# Side-chain changes in a minibinder against a carrier domain-containing protein

The target was a carrier domain-containing protein, possibly a single domain of it. Its binding site was largely helical, with hydrophobic side chains bordered by charged ones.

Target sequence: MTREQISELCVASLAKTLRLSPDRIDTTSKFSRLGLDSAMVVYVMMELEEKLGLEMSMDDLYDYPTIDELSQQLAGRCAARSAA

Starting 91-residue minibinder: NEEEEEGGDSEEWRLLFRIIMRILMPKLARLFRILEEGGEELTEEEKAEIRRRVRRYMRRRFSLRQLRRFLEDILENEPEAWEIVEEELAQ

Predicted starting complex, target first:
């Protein structure tokens, strides 16, 4: 999957969880500023791991706290997995 | 160190998980109800299944230190949760 495809999945997941239009999801804002509470974070993490087939940890959200940063990191993991 | 992997199933890990789930479960139940169950209230059996699913996920993805940090973040954003922490620690 490309970075853009992963970003679209993240936007869709957050928009669904927050019950907002995808247009309202700012990919440069930290997740904490987007209005995610702790339960939403757990739900989104579980959904993204299922859809991406990648192992994610809570550290990923701390280290890459925006959709732009997270999607770039996850795209690198997808590319490395395909190359193996 | 290697003890952190074992800590994922320690007594402290289980205490923190229990506290976190007590804080989160009402909100998680609402999310699962709205997003996956079509709006009907969850039965107690369905809530127990959600709790087991989350436990399995967190046991694999959250070390003891990560659970502590997660609880700290919850308390910063939801200070009401301190009452639950105090109750669980008094037991």

The binder initially used three helices to cover target Ala39, Met40, Val42, Tyr43, Met45, Met46 and Met58, with polar contacts that included target Glu49, Asp59 and Tyr62. All structures were modeled, so every effect on binding is a prediction rather than a measurement. Each design was compared with the parent sequence, the best obtained up to that point.

## V54M/R59Y

V54M/R59Y was predicted to boost binding and became the parent sequence. In binder helix 2, Val54 had touched only target Met46, whereas the longer methionine also reached Val42 and Tyr43. Target Tyr43 exchanged its contacts with binder Phe32 and Glu36 for Leu31 and Ile50. Position 59 made no lasting contact in either form, so fuller packing by Met54 was the likelier cause, although it was not isolated.

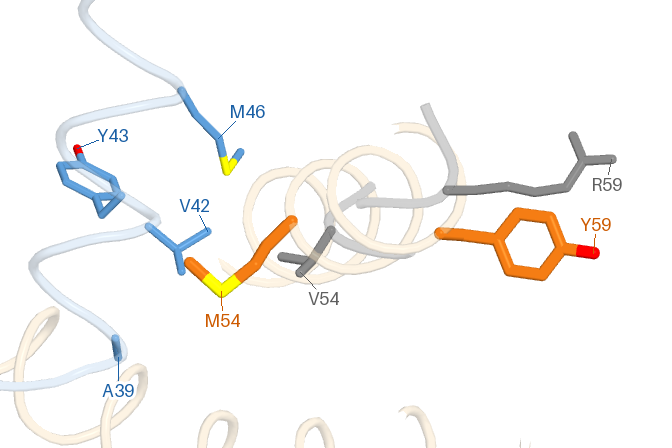
V54M/R59Y with target Ala39, Val42, Tyr43 and Met46; old side chains are gray, new ones orange and target residues blue. Throughout, dashed lines are the polar contacts of just the one model drawn; only those that persist from model to model count as bonds in the text.

## G38I/F70A

G38I/F70A was predicted to diminish binding greatly and was discarded. Ile38 in binder helix 1 reached target Lys16, but removing the Phe70 ring from helix 3 abolished its packing against target Ser38, Val42 and Met58. Alanine only grazed target Tyr62, probably leaving a hydrophobic gap.

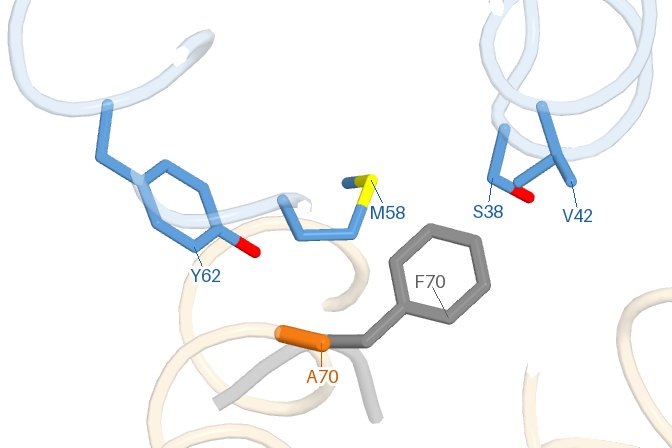
F70A with target Ser38, Val42, Met58 and Tyr62.

## L35D/R53Q

Predicted binding diminished with L35D/R53Q, so the parent sequence stood. Leu35 in binder helix 1 had rested against target Lys16 and Tyr43, while Arg53 in helix 2 had formed a salt bridge with target Glu50. Neither the short, charged aspartate nor the neutral glutamine held a contact, and either loss could have mattered.

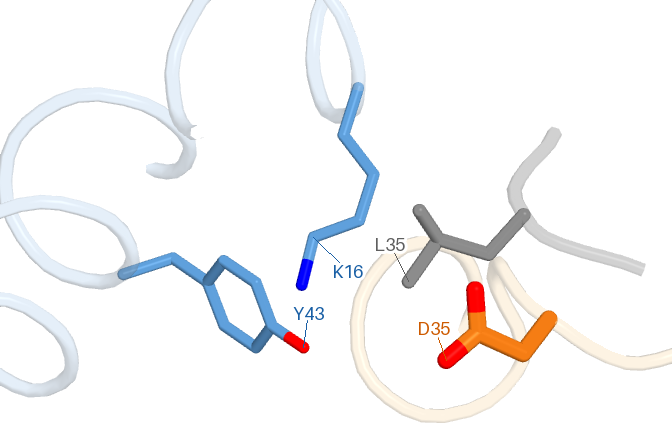
L35D with target Lys16 and Tyr43.

## Y57N/F70P

The Y57N/F70P design was predicted to diminish binding severely and was rejected. Binder Tyr57 in helix 2 had lain across target Val42, Met45, Met46 and Glu49, hydrogen bonding to the last. The variant could not be placed reliably on the target. Losing two aromatic rings was a plausible cause, and proline may also have distorted helix 3.

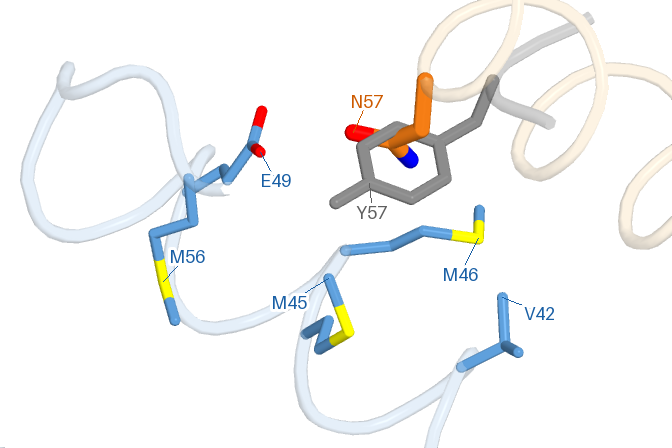
Y57N, laid onto the parent's pose, with target Val42, Met45, Met46, Glu49 and Met56.

## L31G/E78M

L31G/E78M was set aside after a prediction of sharply diminished binding. Leu31 in binder helix 1 had contacted target Thr17, Met40 and Tyr43, and the binder's loop residue Glu78 had hydrogen bonded to the side chain and backbone of target Ser38. No dependable binding arrangement emerged. Glycine offers no side chain for packing and destabilizes helices, while methionine cannot replace a carboxylate's hydrogen bonds, so both may have contributed.

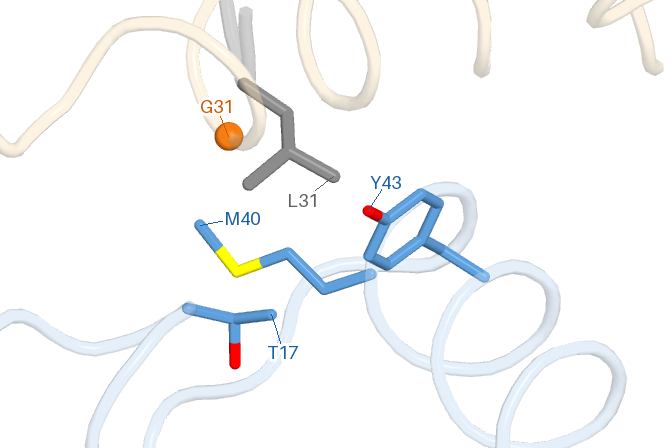
L31G, laid onto the parent's pose, with target Thr17, Met40 and Tyr43.

## I50L/R69H

Together, I50L/R69H were predicted to diminish binding, and neither was kept. His69 in binder helix 3 preserved arginine's contact with target Tyr62. In helix 2, however, Leu50 lost isoleucine's contact with target Tyr43, as did binder Leu31 and Met54. Packing around that ring may have been sensitive even to altered branching.

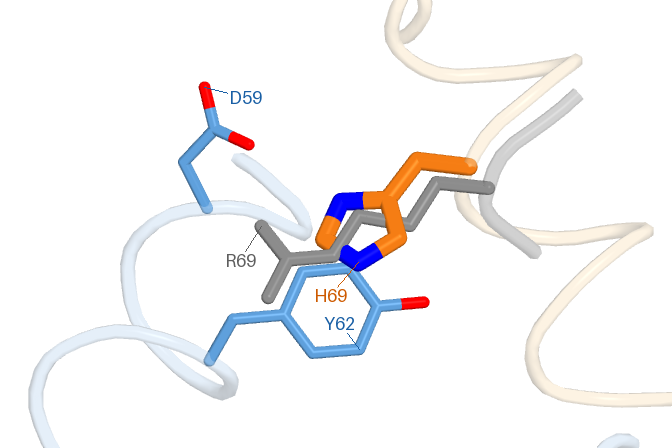
R69H with target Asp59 and Tyr62.

## G38M/R69M

G38M/R69M left predicted binding essentially unchanged, and the parent sequence was retained. Binder Met38 lay against target Arg19, which glycine had only brushed, and Met69 maintained the contact with target Tyr62. This suggested that a long, uncharged side chain could stand in for Arg69.

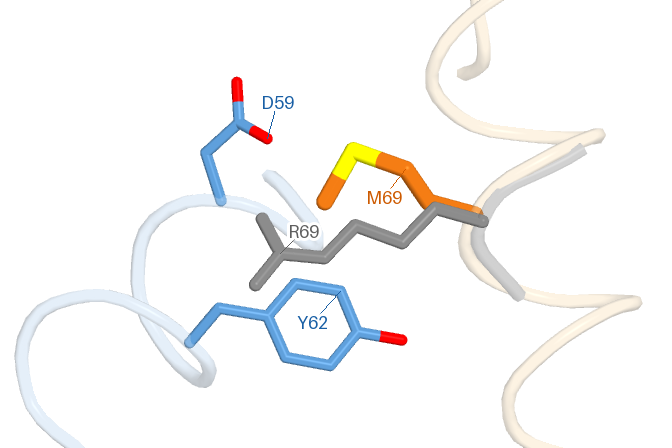
R69M with target Asp59 and Tyr62.

## K27R/E78N

K27R/E78N was predicted to diminish binding and was not adopted. Arg27 in binder helix 1, like the lysine before it, only skimmed target Asp37 and Ala39. The shorter, neutral Asn78 lost the hydrogen bonds to target Ser38, and binder Leu31 and Ile50 lost contact with target Tyr43. The missing hydrogen bonds offered a plausible explanation.

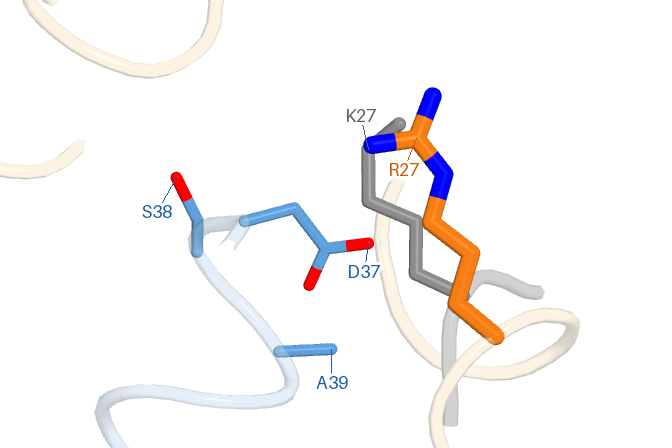
K27R with target Asp37, Ser38 and Ala39.

## L28Y/L31A

With L28Y/L31A, predicted binding diminished greatly, and both helix 1 changes were dropped. Binder Tyr28 settled against target Ala39, but Ala31 lost leucine's contacts with target Thr17, Met40 and Tyr43. Extra bulk one turn away apparently did not compensate for the truncation.

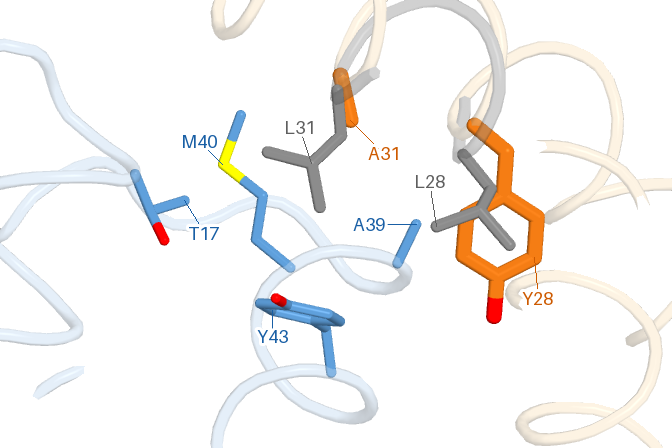
L28Y/L31A with target Thr17, Ala39, Met40 and Tyr43.

## Y57F/R69Y

Y57F/R69Y was predicted to diminish binding substantially and was discarded. Binder Phe57 kept the ring's packing but lacked the hydroxyl that had bonded to target Glu49. Tyr69 lost contact with target Tyr62, perhaps because its bulky ring fitted poorly, and binder Leu31, Ile50 and Met54 also gave up contacts. This design alone could not separate the two changes.

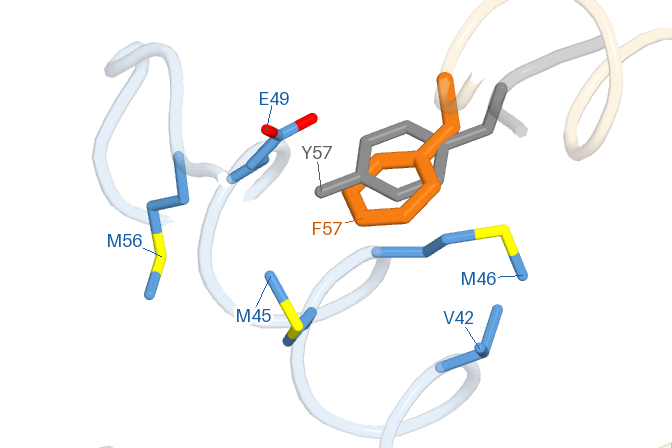
Y57F with target Val42, Met45, Met46, Glu49 and Met56.

## K27R/M58V

A boost in binding was predicted for K27R/M58V, which became the parent sequence. Binder Arg27 now lay against target Asp37, a favorable pairing of charges, and binder Glu78 also gained contact with that aspartate. In helix 2, Val58 only grazed target Val42, against which methionine had packed. Closer engagement of Asp37 may have explained the gain, but a contribution from valine could not be excluded.

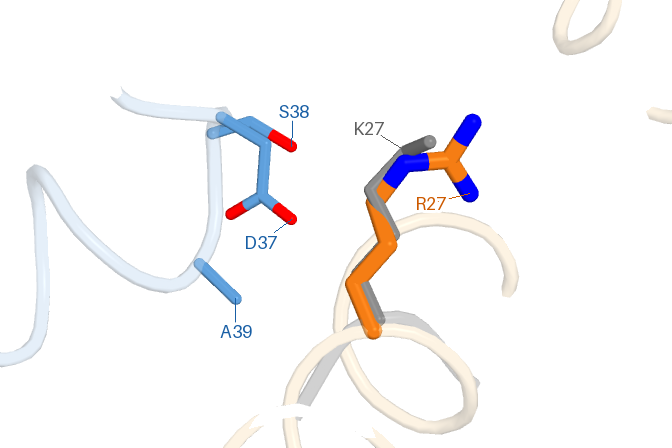
K27R with target Asp37, Ser38 and Ala39.

## N1S/Y57F

N1S/Y57F was predicted to leave binding about the same and was not carried forward. The binder's first residue had no stable contact in either form. Phe57 still covered target Val42, Met45, Met46 and Glu49 without the hydrogen bond. The hydroxyl therefore seemed dispensable, pointing to R69Y as the likelier liability in Y57F/R69Y, although the parent sequences differed.

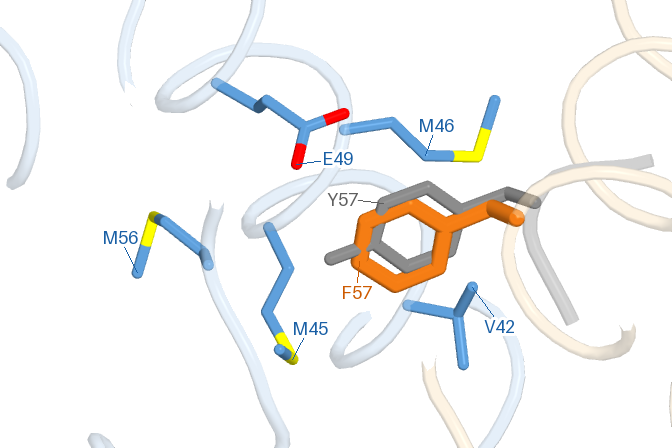
Y57F beside target Val42, Met45, Met46, Glu49 and Met56.

## I34D/F70W

I34D/F70W diminished predicted binding, leaving the parent sequence in place. Asp34 in binder helix 1 still touched target Arg19, and Trp70 retained phenylalanine's partners, but binder Glu78 lost a hydrogen bond to target Ser38. The larger ring may have crowded that region, although the contacts explained little of the result.

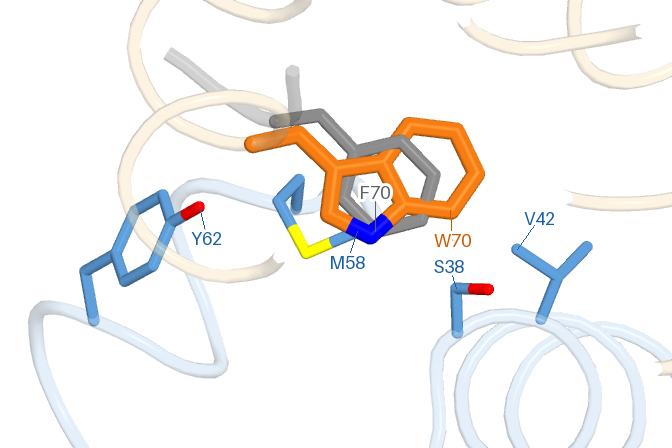
F70W with target Ser38, Val42, Met58 and Tyr62.

## L28M/Y57F

The L28M/Y57F design was predicted to diminish binding and was rejected. Binder Met28 pressed against target Ala39, which leucine had scarcely reached, while binder Met54 lost target Tyr43. Phe57 again kept its packing without the hydrogen bond. Because Y57F had been tolerated in this parent sequence, Met28 was the more probable cause, perhaps by shifting the helices.

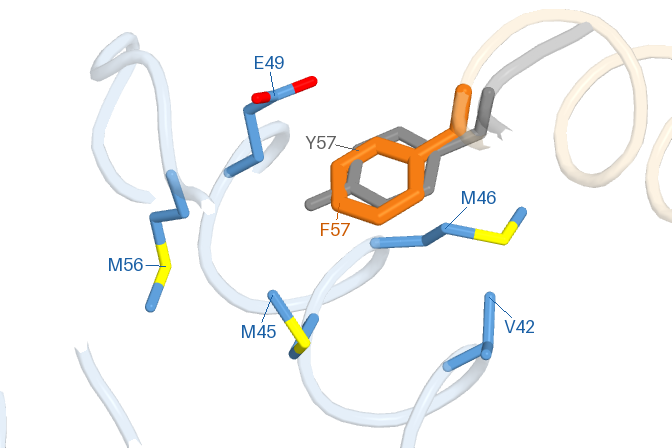
Y57F shown with target Val42, Met45, Met46, Glu49 and Met56.

## I50A/E78R

Binding was predicted to diminish with I50A/E78R, which was not kept. Binder Ala50 no longer reached target Tyr43. Arg78 lost the hydrogen bonds to target Ser38 and only brushed Asp37, so offering that aspartate an opposite charge apparently did not offset the losses.

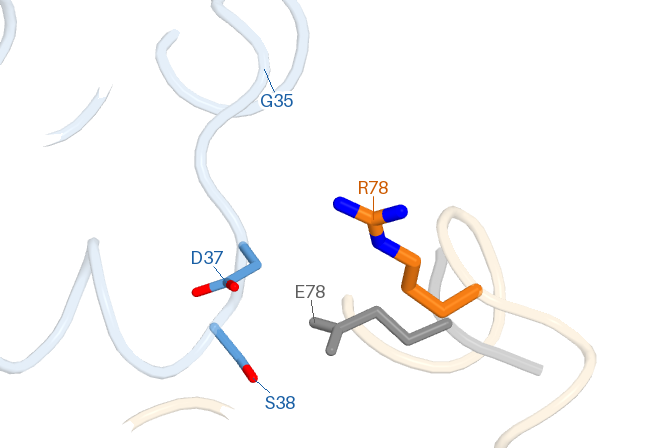
E78R with target Gly35, Asp37 and Ser38.

## L35D/F62I

L35D/F62I was predicted to diminish binding greatly and was discarded. Binder Asp35 again lost target Lys16 and Tyr43, and helix 1 also gave up contacts with target Thr17, Arg19 and Asp37. Ile62, in a binder loop, still touched target Met58. Aspartate probably suited position 35 poorly, though losing the Phe62 ring may have added to the cost.

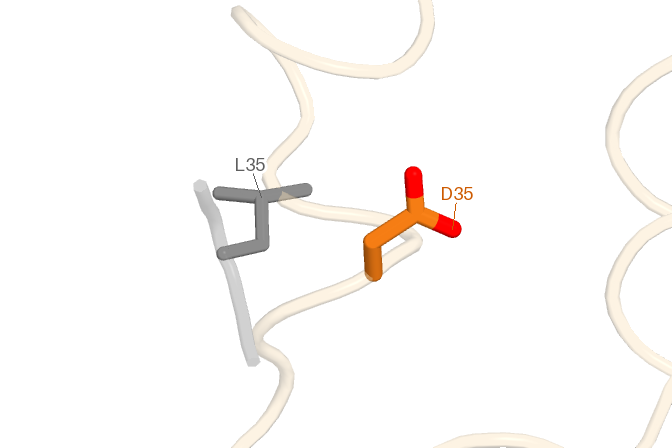
L35D, with the old binder laid onto the new pose and no target residue near enough to draw.

## V54M/R59Y/K27R/M58V and the target's preferences

The best design carried V54M/R59Y/K27R/M58V. Together these changes were predicted to boost binding greatly over the start, and the interface was modeled with confidence.

Final sequence: NEEEEEGGDSEEWRLLFRIIMRILMPRLARLFRILEEGGEELTEEEKAEIRRRMRRYVYRRFSLRQLRRFLEDILENEPEAWEIVEEELAQ

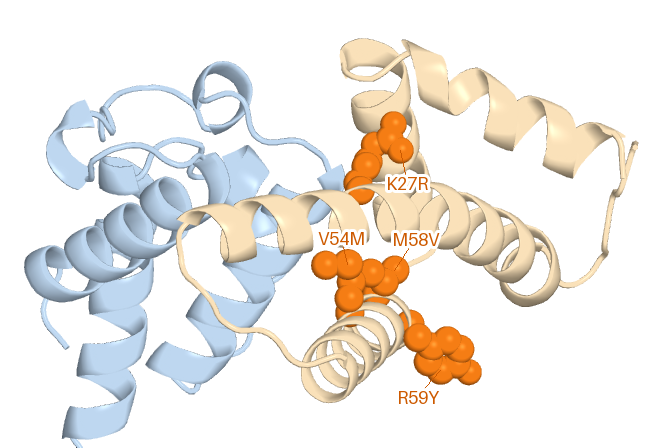
The final complex, with the target pale blue, the binder pale orange and side chains that differ from the start as orange spheres.

The predictions favored close hydrophobic coverage of the target helix bearing Val42, Tyr43 and Met46. Binder Leu31, Leu35, Ile50 and Met54 surrounded target Tyr43 with sizable nonpolar side chains. An aromatic ring at binder position 57, with or without its hydroxyl, covered target Val42, Met45 and Met46, while binder Phe70 spanned target Ser38, Val42 and Met58. A long, flexible arginine or methionine at position 69 suited target Tyr62.

At the rim, the favored design placed binder Glu78 at target Ser38 and binder Arg27 at target Asp37. Binder Arg30, Arg53, Arg61 and Arg65 formed salt bridges with target Asp37, Glu50, Glu49 and Asp59, respectively, although only Arg53 was varied.

Because changes came in pairs, individual preferences remained inferences. On that basis, the predictions argued against shrinking binder Leu31, placing aspartate at 35, removing the ring at 57, putting a ring at 69, altering Leu28, or replacing Ile50, Phe70 or Glu78.